Researcher: The site on DNA polymerase-3 subunit epsilon from Heliobacteriaceae mixes exposed hydrophobic side chains with histidines, basic residues and polar loops. How does a nanobody cover the greasy parts without burying polar groups unpaired?
Target sequence: MDFVAIDFETANSYRNSACAVGITIVKNGQIEASHAWLIRPPKLYFQFTFIHGITIDDVRHQPTFGDLWPTLLPYLQGQILAAHNVSFDKSVLAATLAYYQLPPLAASWLCTVELSRKAWPDLHNHKLNTVAEYLGVNLNHHEARSDSIAAAQIVLHAGRQSKSITIQDIIAKHDLTRYLMNYPEIS
Starting nanobody: QVQLVESGGGLVQAGGSLRLSCAASGSLDDFYLIGWYRQAPGKQRELVAVITDDGSLYYADSVEGRSTISSDNAKNTVYLQLSSLKPEDTAVYYCNAVPLDGFDPDEPAEYWGQGTQVTVSS

Computed backbone of the complex, before any changes:
Amino acid sequence: MDFVAIDFETANSYRNSACAVGITIVKNGQIEASHAWLIRPPKLYFQFTFIHGITIDDVRHQPTFGDLWPTLLPYLQGQILAAHNVSFDKSVLAATLAYYQLPPLAASWLCTVELSRKAWPDLHNHKLNTVAEYLGVNLNHHEARSDSIAAAQIVLHAGRQSKSITIQDIIAKHDLTRYLMNYPEIS
Amino acid sequence: QVQLVESGGGLVQAGGSLRLSCAASGSLDDFYLIGWYRQAPGKQRELVAVITDDGSLYYADSVEGRSTISSDNAKNTVYLQLSSLKPEDTAVYYCNAVPLDGFDPDEPAEYWGQGTQVTVSS
């Protein structure tokens, strides 16, 4: 079971405003590594510091997403990407790539909200903190590395519970093919 | 597209209370955040209170202890209860929502209501 969980934090309501990214790399059903980077967004305009704690001072001297992309791409290319609410992180990735005139990433996405709804339907909601608490996963919510680890753990727990060997097994056993129709790499 | 409609503003005496409502045209579960900002005459728009997608509540220091944000998911409505009102709370109060979905590279991914006036007389 191989995949990469990803989480973005944004500075403002523009989807190209990534100010942090966290990834968690899973190989052979195990977390191999986890990384996080602060990112200097296109504009130093912050609306969401009250959520994630990231300020202009944290990012003014950090690389842009365009500068970071050569470091990130080798981790993501050819991988299935997992995120909690894929629509958000996919839109952030697409918007920031477009801003820096970089090619879109051809990737297959797995939504851990949708997976959690199928795997644990009796939870009162399927927000990241609710699912993480249920699974006994430590979470510093709205911190990109911690959120990416929690998303990875959701996939791993659902995989073990369903006795799945691959991400495709997880998708089939949880009836997730319909939710992946907008991701042409898994259809 | 999402529409946000505020109501509940008006004239109130200092020390009084108001409850503002923001009715959304779609599910509250589709938002990364939803809440309230305000803009007093001659001032910049400022945060009042928001609910985020994980259910966390955030309040500006200026209203903490005097305000409560809440939601009714069945009615797709977010409420702001303001109490112990002061003349400095006089402002236009705006509902704001940031969707989980949505992308336009040339526009912020956010929705604003038209605003509701709150006037606190001394």
């Amino acid at each position: 079971m191989d995949f990469v969980a990803i989480d973005f934090e944004t500075a403002n309501s523009y989807r190209n405003s990534a100010c942090a990214v966290g990834i968690t790399i899973v190989k052979n059903g195990q977390i191999e590594a986890s990384h996080a980077w602060l990112i200097r967004p296109p504009k130093l305009y912050f609306q969401f510091t009250f959520i994630h704690g990231i300020t202009i001072d944290d990012v003014r001297h950090q690389p842009t997403f365009g500068d970071l992309w050569p470091t990130l791409l080798p981790y993501l290319q050819g991988q299935i990407l997992a995120a909690h609410n894929v629509s958000f992180d996919k839109s952030v990735l697409a918007a920031t790539l477009a801003y820096y005139q970089l090619p879109p990433l051809a990737a297959s996405w797995l939504c851990t909200v949708e997976l959690s709804r199928k795997a644990w339907p009796d939870l009162h909601n399927h927000k990241l903190n609710t699912v993480a608490e249920y699974l006994g996963v430590n979470l510093n919510h709205h911190e990109a590395r911690s959120d990416s680890i929690a998303a990875a753990q959701i996939v791993l727990h659902a995989g073990r519970q369903s006795k799945s060997i691959t991400i495709q097994d997880i998708i089939a056993k949880h009836d997730l093919t319909r939710y992946l129709m907008n991701y042409p790499e898994i259809s | 597209q999402v529409q946000l409609v505020e109501s509940g503003g008006g004239l109130v005496q200092a020390g009084g209370s108001l409850r503002l409502s923001c009715a959304a045209s779609g599910s509250l579960d589709d938002f990364y955040l939803i809440g309230w900002y305000r803009q007093a005459p001659g001032k910049q728009r400022e945060l009042v209170a928001v609910i985020t997608d994980d259910g966390s509540l955030y309040y500006a220091d200026s209203v903490e202890g005097r305000s409560t944000i809440s939601s009714d998911n069945a009615k797709n409505t977010v409420y702001l209860q303001l109490s112990s009102l002061k003349p400095e709370d006089t402002a236009v109060y705006y509902c704001n929502a940031v969707p989980l979905d949505g992308f336009d590279p040339d526009e912020p991914a956010e929705y604003w209501g038209q605003g509701t006036q709150v006037t606190v007389s001394s």

Modeller: Every structure here, and every gain, loss or tie, is computed rather than measured. Numbering is sequential along each chain, not by an antibody scheme. Each step makes swaps in the parent, the best nanobody so far.

Researcher: Take V50T, in CDR2. The valine packs against target F50.

Modeller: Predicted binding is essentially unchanged, and the parent stays. Threonine keeps that contact, probably because its shape resembles valine's.

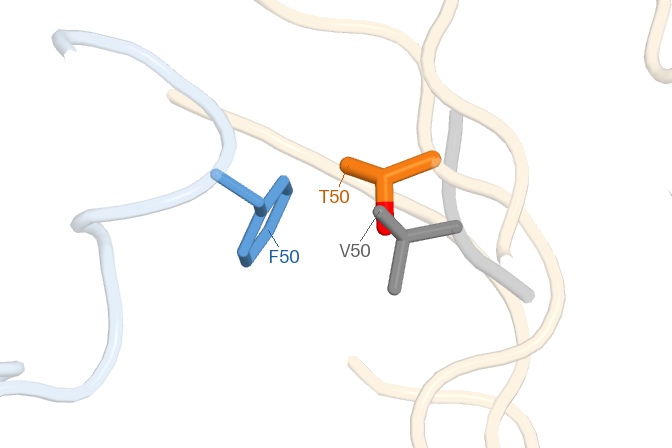
V50T beside target F50, with the old side chain gray, the new one orange and target residues blue. The close-ups each come from a single predicted structure, whose polar contacts are dashed; a bond that most other predictions lack is treated as absent in the text.

Researcher: What about G102K with P108Y, in CDR3? The glycine grazes target R15 and S91; the proline rests on target Y14.

Modeller: Computed binding drops sharply, and no reliable pose emerges. Lysine near arginine could be repelled, and losing proline could loosen the loop, but neither idea can be checked.

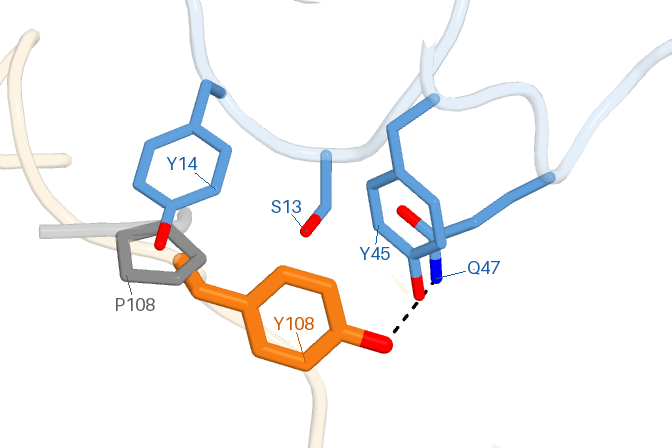
P108Y with target S13, Y14, Y45 and Q47.

Researcher: And T52W with F103W? T52 in CDR2 contacts target I51, and F103 in CDR3 contacts target A95.

Modeller: The pair is predicted to destabilize the complex severely. The model cannot place the binder confidently, so crowding by either tryptophan is only a guess.

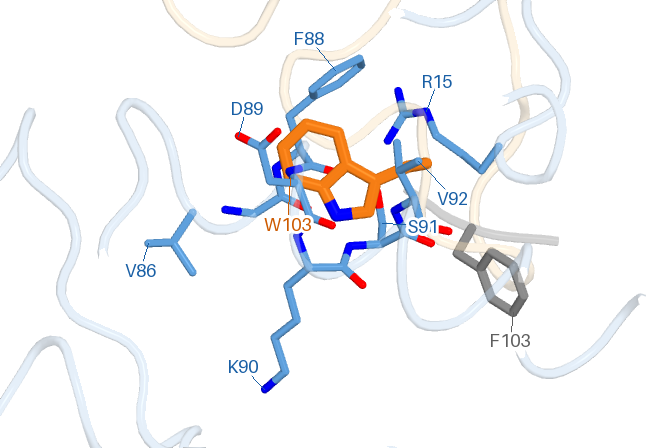
F103W, laid onto the parent's pose, near target R15, S87, F88 and S91.

Researcher: Next is D54T with P105F. D54 in CDR2 hydrogen-bonds to target N129 and H141; P105 in CDR3 just brushes target Y14 and N16.

Modeller: This variant is predicted to bind more tightly and becomes the parent. T54 packs on target L128 and H142, hydrogen-bonds to H142 and pairs backbone to backbone with N129. F105 covers target A94, A95 and A98, a helix face whose small side chains plausibly welcome a flat ring. Binder D29 also gains a salt bridge to target R117. Neither swap can be credited alone.

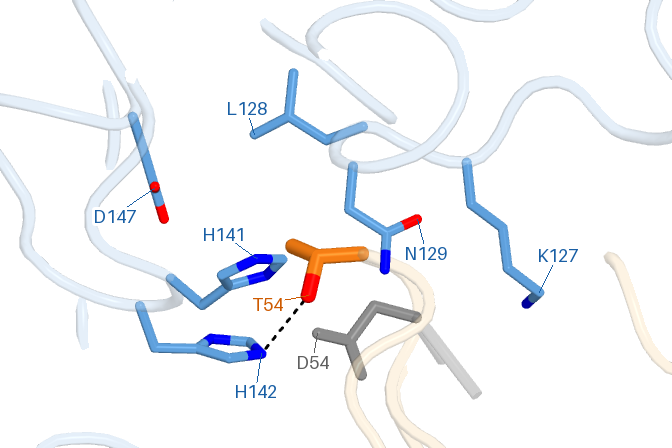
D54T among target L128, N129, H141 and H142.

Researcher: Then V50I with F105V? The valine sits on target F50, the phenylalanine across those alanines.

Modeller: The modelled interface deteriorates badly. I50 still meets target F50, but V105 reaches only target A95. Lost helix coverage is a likely cause, though isoleucine may contribute.

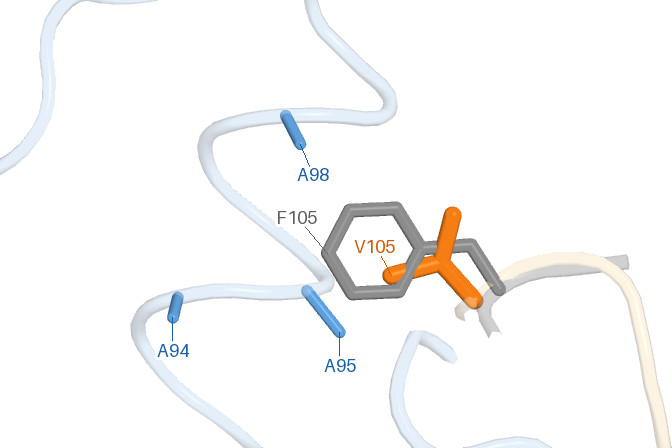
F105V facing target A94, A95 and A98.

Researcher: How about T54I with S56R, in CDR2? T54 engages target L128, N129 and H142, while S56 hydrogen-bonds to target H141.

Modeller: Predicted binding is reduced. Isoleucine keeps the packing but has no hydroxyl for target H142, and arginine hardly reaches target H141. Small hydroxyl-bearing residues seem better matched to these histidines.

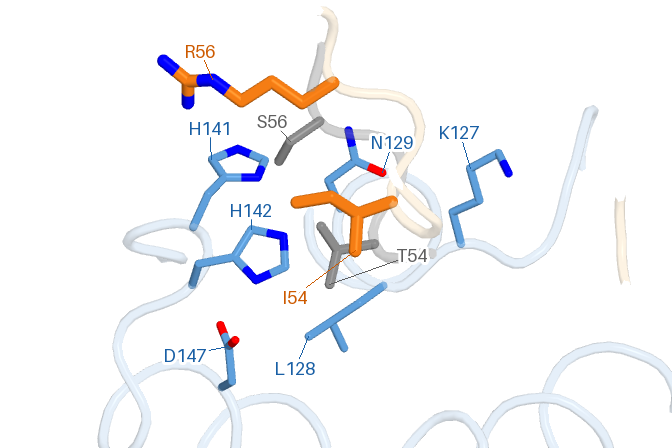
T54I and S56R near target L128, N129, H141 and H142.

Researcher: In CDR1, consider Y32P with L33V. Y32 lies against target F88 and H142, and L33 against target F48.

Modeller: Computed binding falls steeply, with no trustworthy pose to inspect. Smaller side chains might leave those aromatics uncovered, or proline might distort the loop.

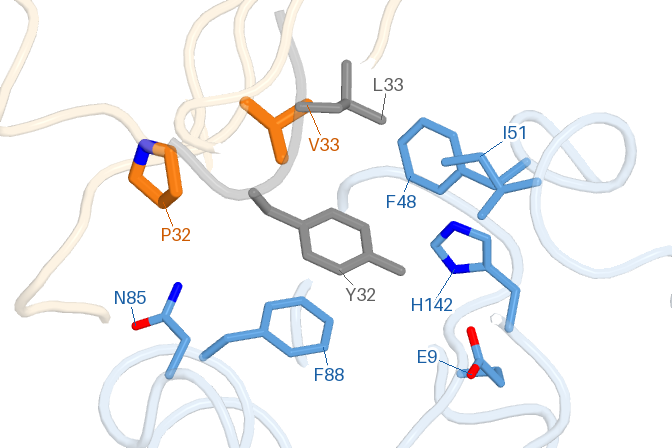
Y32P and L33V with target F48, I51, F88 and H142.

Researcher: What of G55D with F105A? The CDR2 glycine's backbone hydrogen-bonds to target N129, and F105 spans the target's alanines.

Modeller: The variant is predicted to bind more weakly. D55 forms a salt bridge with target K127, but A105 touches only target A95, and binder D29 loses its bridge. The new charge pair apparently cannot offset the losses.

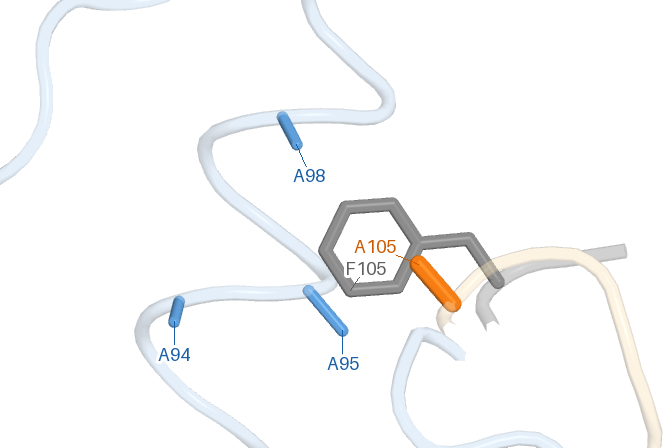
F105A opposite target A94, A95 and A98.

Researcher: Now S56N with P108V. The serine bonds to target H141; the proline packs on target Y14.

Modeller: Predicted binding is greatly reduced. N56 loses that hydrogen bond, while V108 still contacts target Y14. Proline's rigidity may matter, since both variants replacing it fare badly, but each carries another swap.

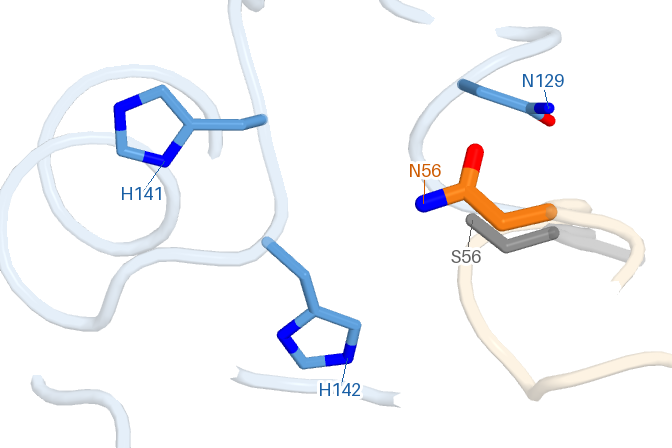
S56N near target N129, H141 and H142.

Researcher: And L100F alone, in CDR3? Leucine packs on target N85 and F88, and its backbone bonds to target R15 and F88.

Modeller: Computed binding goes down. The ring keeps the packing and the bond to target R15, but the backbone bond to F88 disappears, as does binder D29's salt bridge. The extra bulk may nudge the binder out of register.

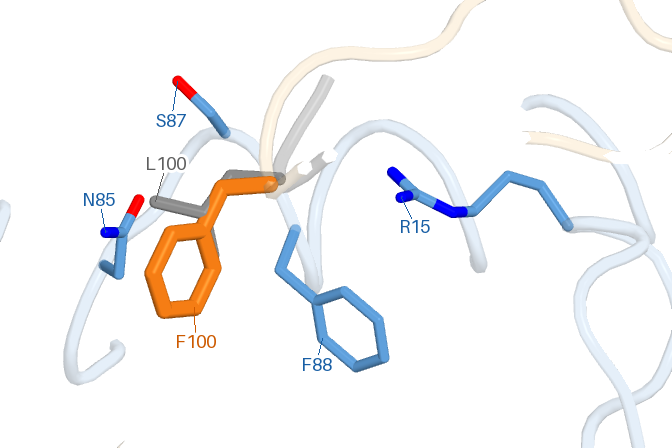
L100F among target R15, N85, S87 and F88.

Researcher: What happens with D101S and F105I, in CDR3? D101 leans on target S87, and F105 on the alanine patch.

Modeller: They are predicted to destabilize the complex. S101 only skims target R15 and S87, and I105 contacts just target A95. Like valine and alanine, isoleucine covers less than the ring, suggesting that hydrophobicity alone is insufficient, though position 105 never changes alone.

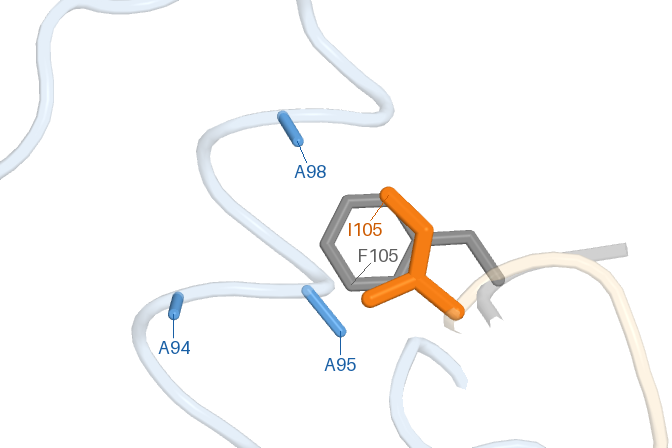
F105I beside target A94, A95 and A98.

Researcher: Take D53L with T54W, in CDR2. D53 hydrogen-bonds to target N85; T54 bonds to target N129 and H142 and packs on L128.

Modeller: The modelled interface deteriorates markedly. L53 merely packs on target N85. W54 adds contact with target I51 and keeps the backbone pairing, but loses the H142 hydrogen bond. Trading polar partners for bulk seems costly here.

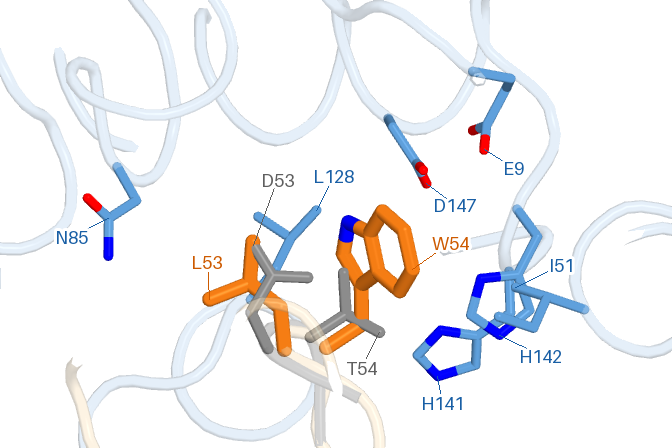
D53L and T54W near target I51, N85, L128 and H142.

Researcher: What about G55N by itself, where glycine's backbone bonds to target N129?

Modeller: Predicted binding is reduced. N55 lies against target K127, but that bond goes, along with binder T54's backbone pairing to target N129. Glycine may permit a turn shape that positions its neighbours.

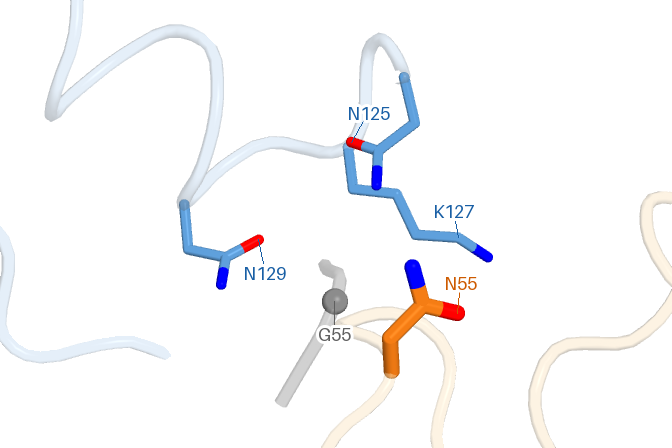
G55N with target N125, K127 and N129.

Researcher: Then D53W with S56N? The old residues hydrogen-bond to target N85 and H141, respectively.

Modeller: This design is predicted to bind far more weakly. W53 packs on target H84, L128 and H142 but gives up the N85 bond. N56 bonds to target N129 and H141 this time, so suspicion falls more on tryptophan, although both S56N variants do poorly.

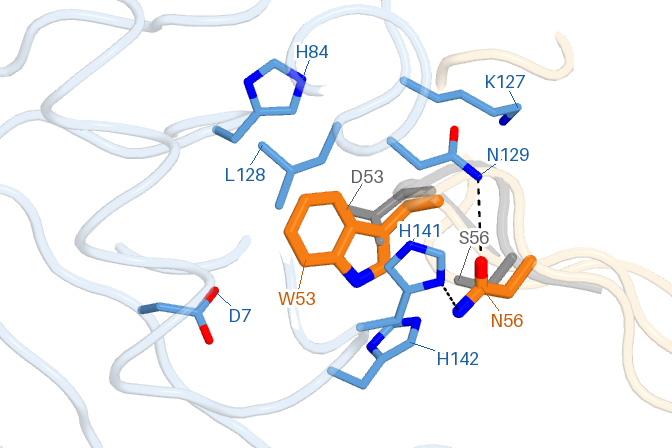
D53W and S56N among target H84, L128, N129, H141 and H142.

Researcher: Consider Y58F with E107K. Y58 in CDR2 packs on target F50, I51 and H142 and hydrogen-bonds to I51's backbone. E107 in CDR3 scarcely meets target Y14.

Modeller: Predicted binding is improved, and both swaps enter the parent. F58 keeps the packing without the hydrogen bond, and K107 stays peripheral. Binder S56 takes over from G55 in bonding to target N129. The hydroxyl looks dispensable, but the contacts neither explain the gain nor assign it to either swap.

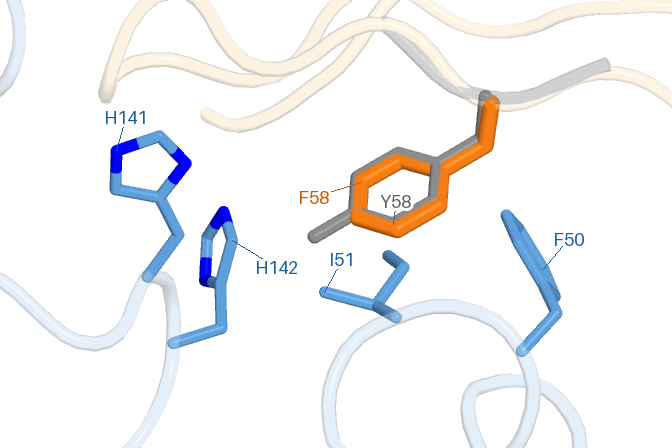
Y58F against target F50, I51 and H142.

Researcher: And G102A alone? This glycine makes only glancing contact with target R15 and S91.

Modeller: Computed binding goes up, so alanine is carried forward. Its methyl packs on target R15, probably filling a small gap and perhaps stiffening CDR3. The earlier lysine, though not isolated, would have brought length and like charge to that spot.

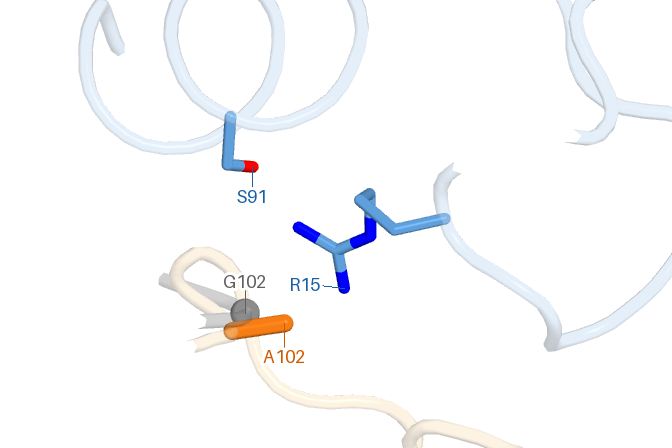
G102A beside target R15 and S91.

Researcher: What about G55D with F58Y? G55 now sits loosely by target K127 and N129, and F58 packs on target F50, I51 and H142.

Modeller: The modelled interface deteriorates, so the parent stays. D55 hydrogen-bonds to target N125 and touches K127. Y58 regains its bond to target I51 but leaves H142, as does binder T52. Every variant replacing G55 has lost ground, consistent with a need for glycine, though tyrosine may share the blame.

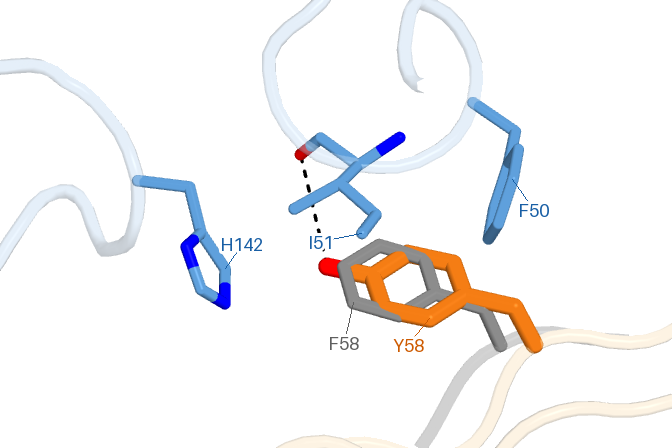
F58Y with target F50, I51 and H142.

Researcher: Which design comes out best overall?

Modeller: The one carrying D54T, Y58F, G102A, P105F and E107K. It has a confidently modelled interface and is predicted to bind far more tightly than the start.
Final nanobody: QVQLVESGGGLVQAGGSLRLSCAASGSLDDFYLIGWYRQAPGKQRELVAVITDTGSLFYADSVEGRSTISSDNAKNTVYLQLSSLKPEDTAVYYCNAVPLDAFDFDKPAEYWGQGTQVTVSS

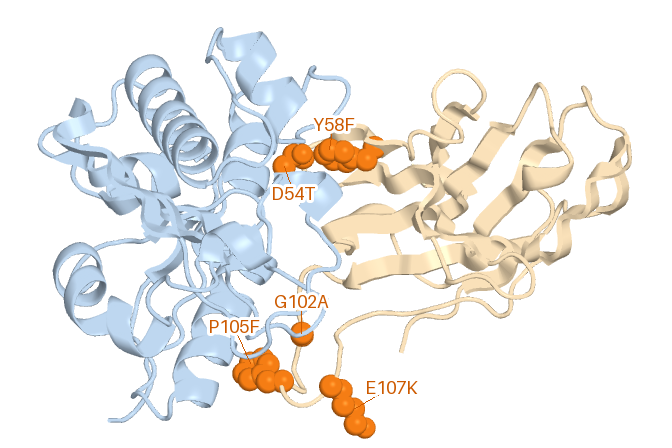
The final complex, target pale blue and binder pale orange, with side chains that differ from the start as orange spheres.

Researcher: So what does this target want from a binder?

Modeller: The predictions favor hydrophobic cover for its aromatics: binder Y32 on target F88, L33 on F48, and L47, V50 and F58 around F50. In CDR2 they favor compact polar residues: binder D53 for target N85, and T52, T54 and S56 for target N129, H141 and H142, with glycine at 55. In CDR3 they favor leucine at 100, alanine at 102 against target R15, phenylalanine at 105 over the helix alanines, and proline at 108 on target Y14, with backbone bonds to target S13, R15 and F88.

They disfavor bulky hydrophobics at binder positions 52 to 54, replacing G55, enlarging L100 and shrinking F105. The preferences at 55, 100 and 102 rest on single swaps; most others come from paired swaps or contacts alone and are less certain.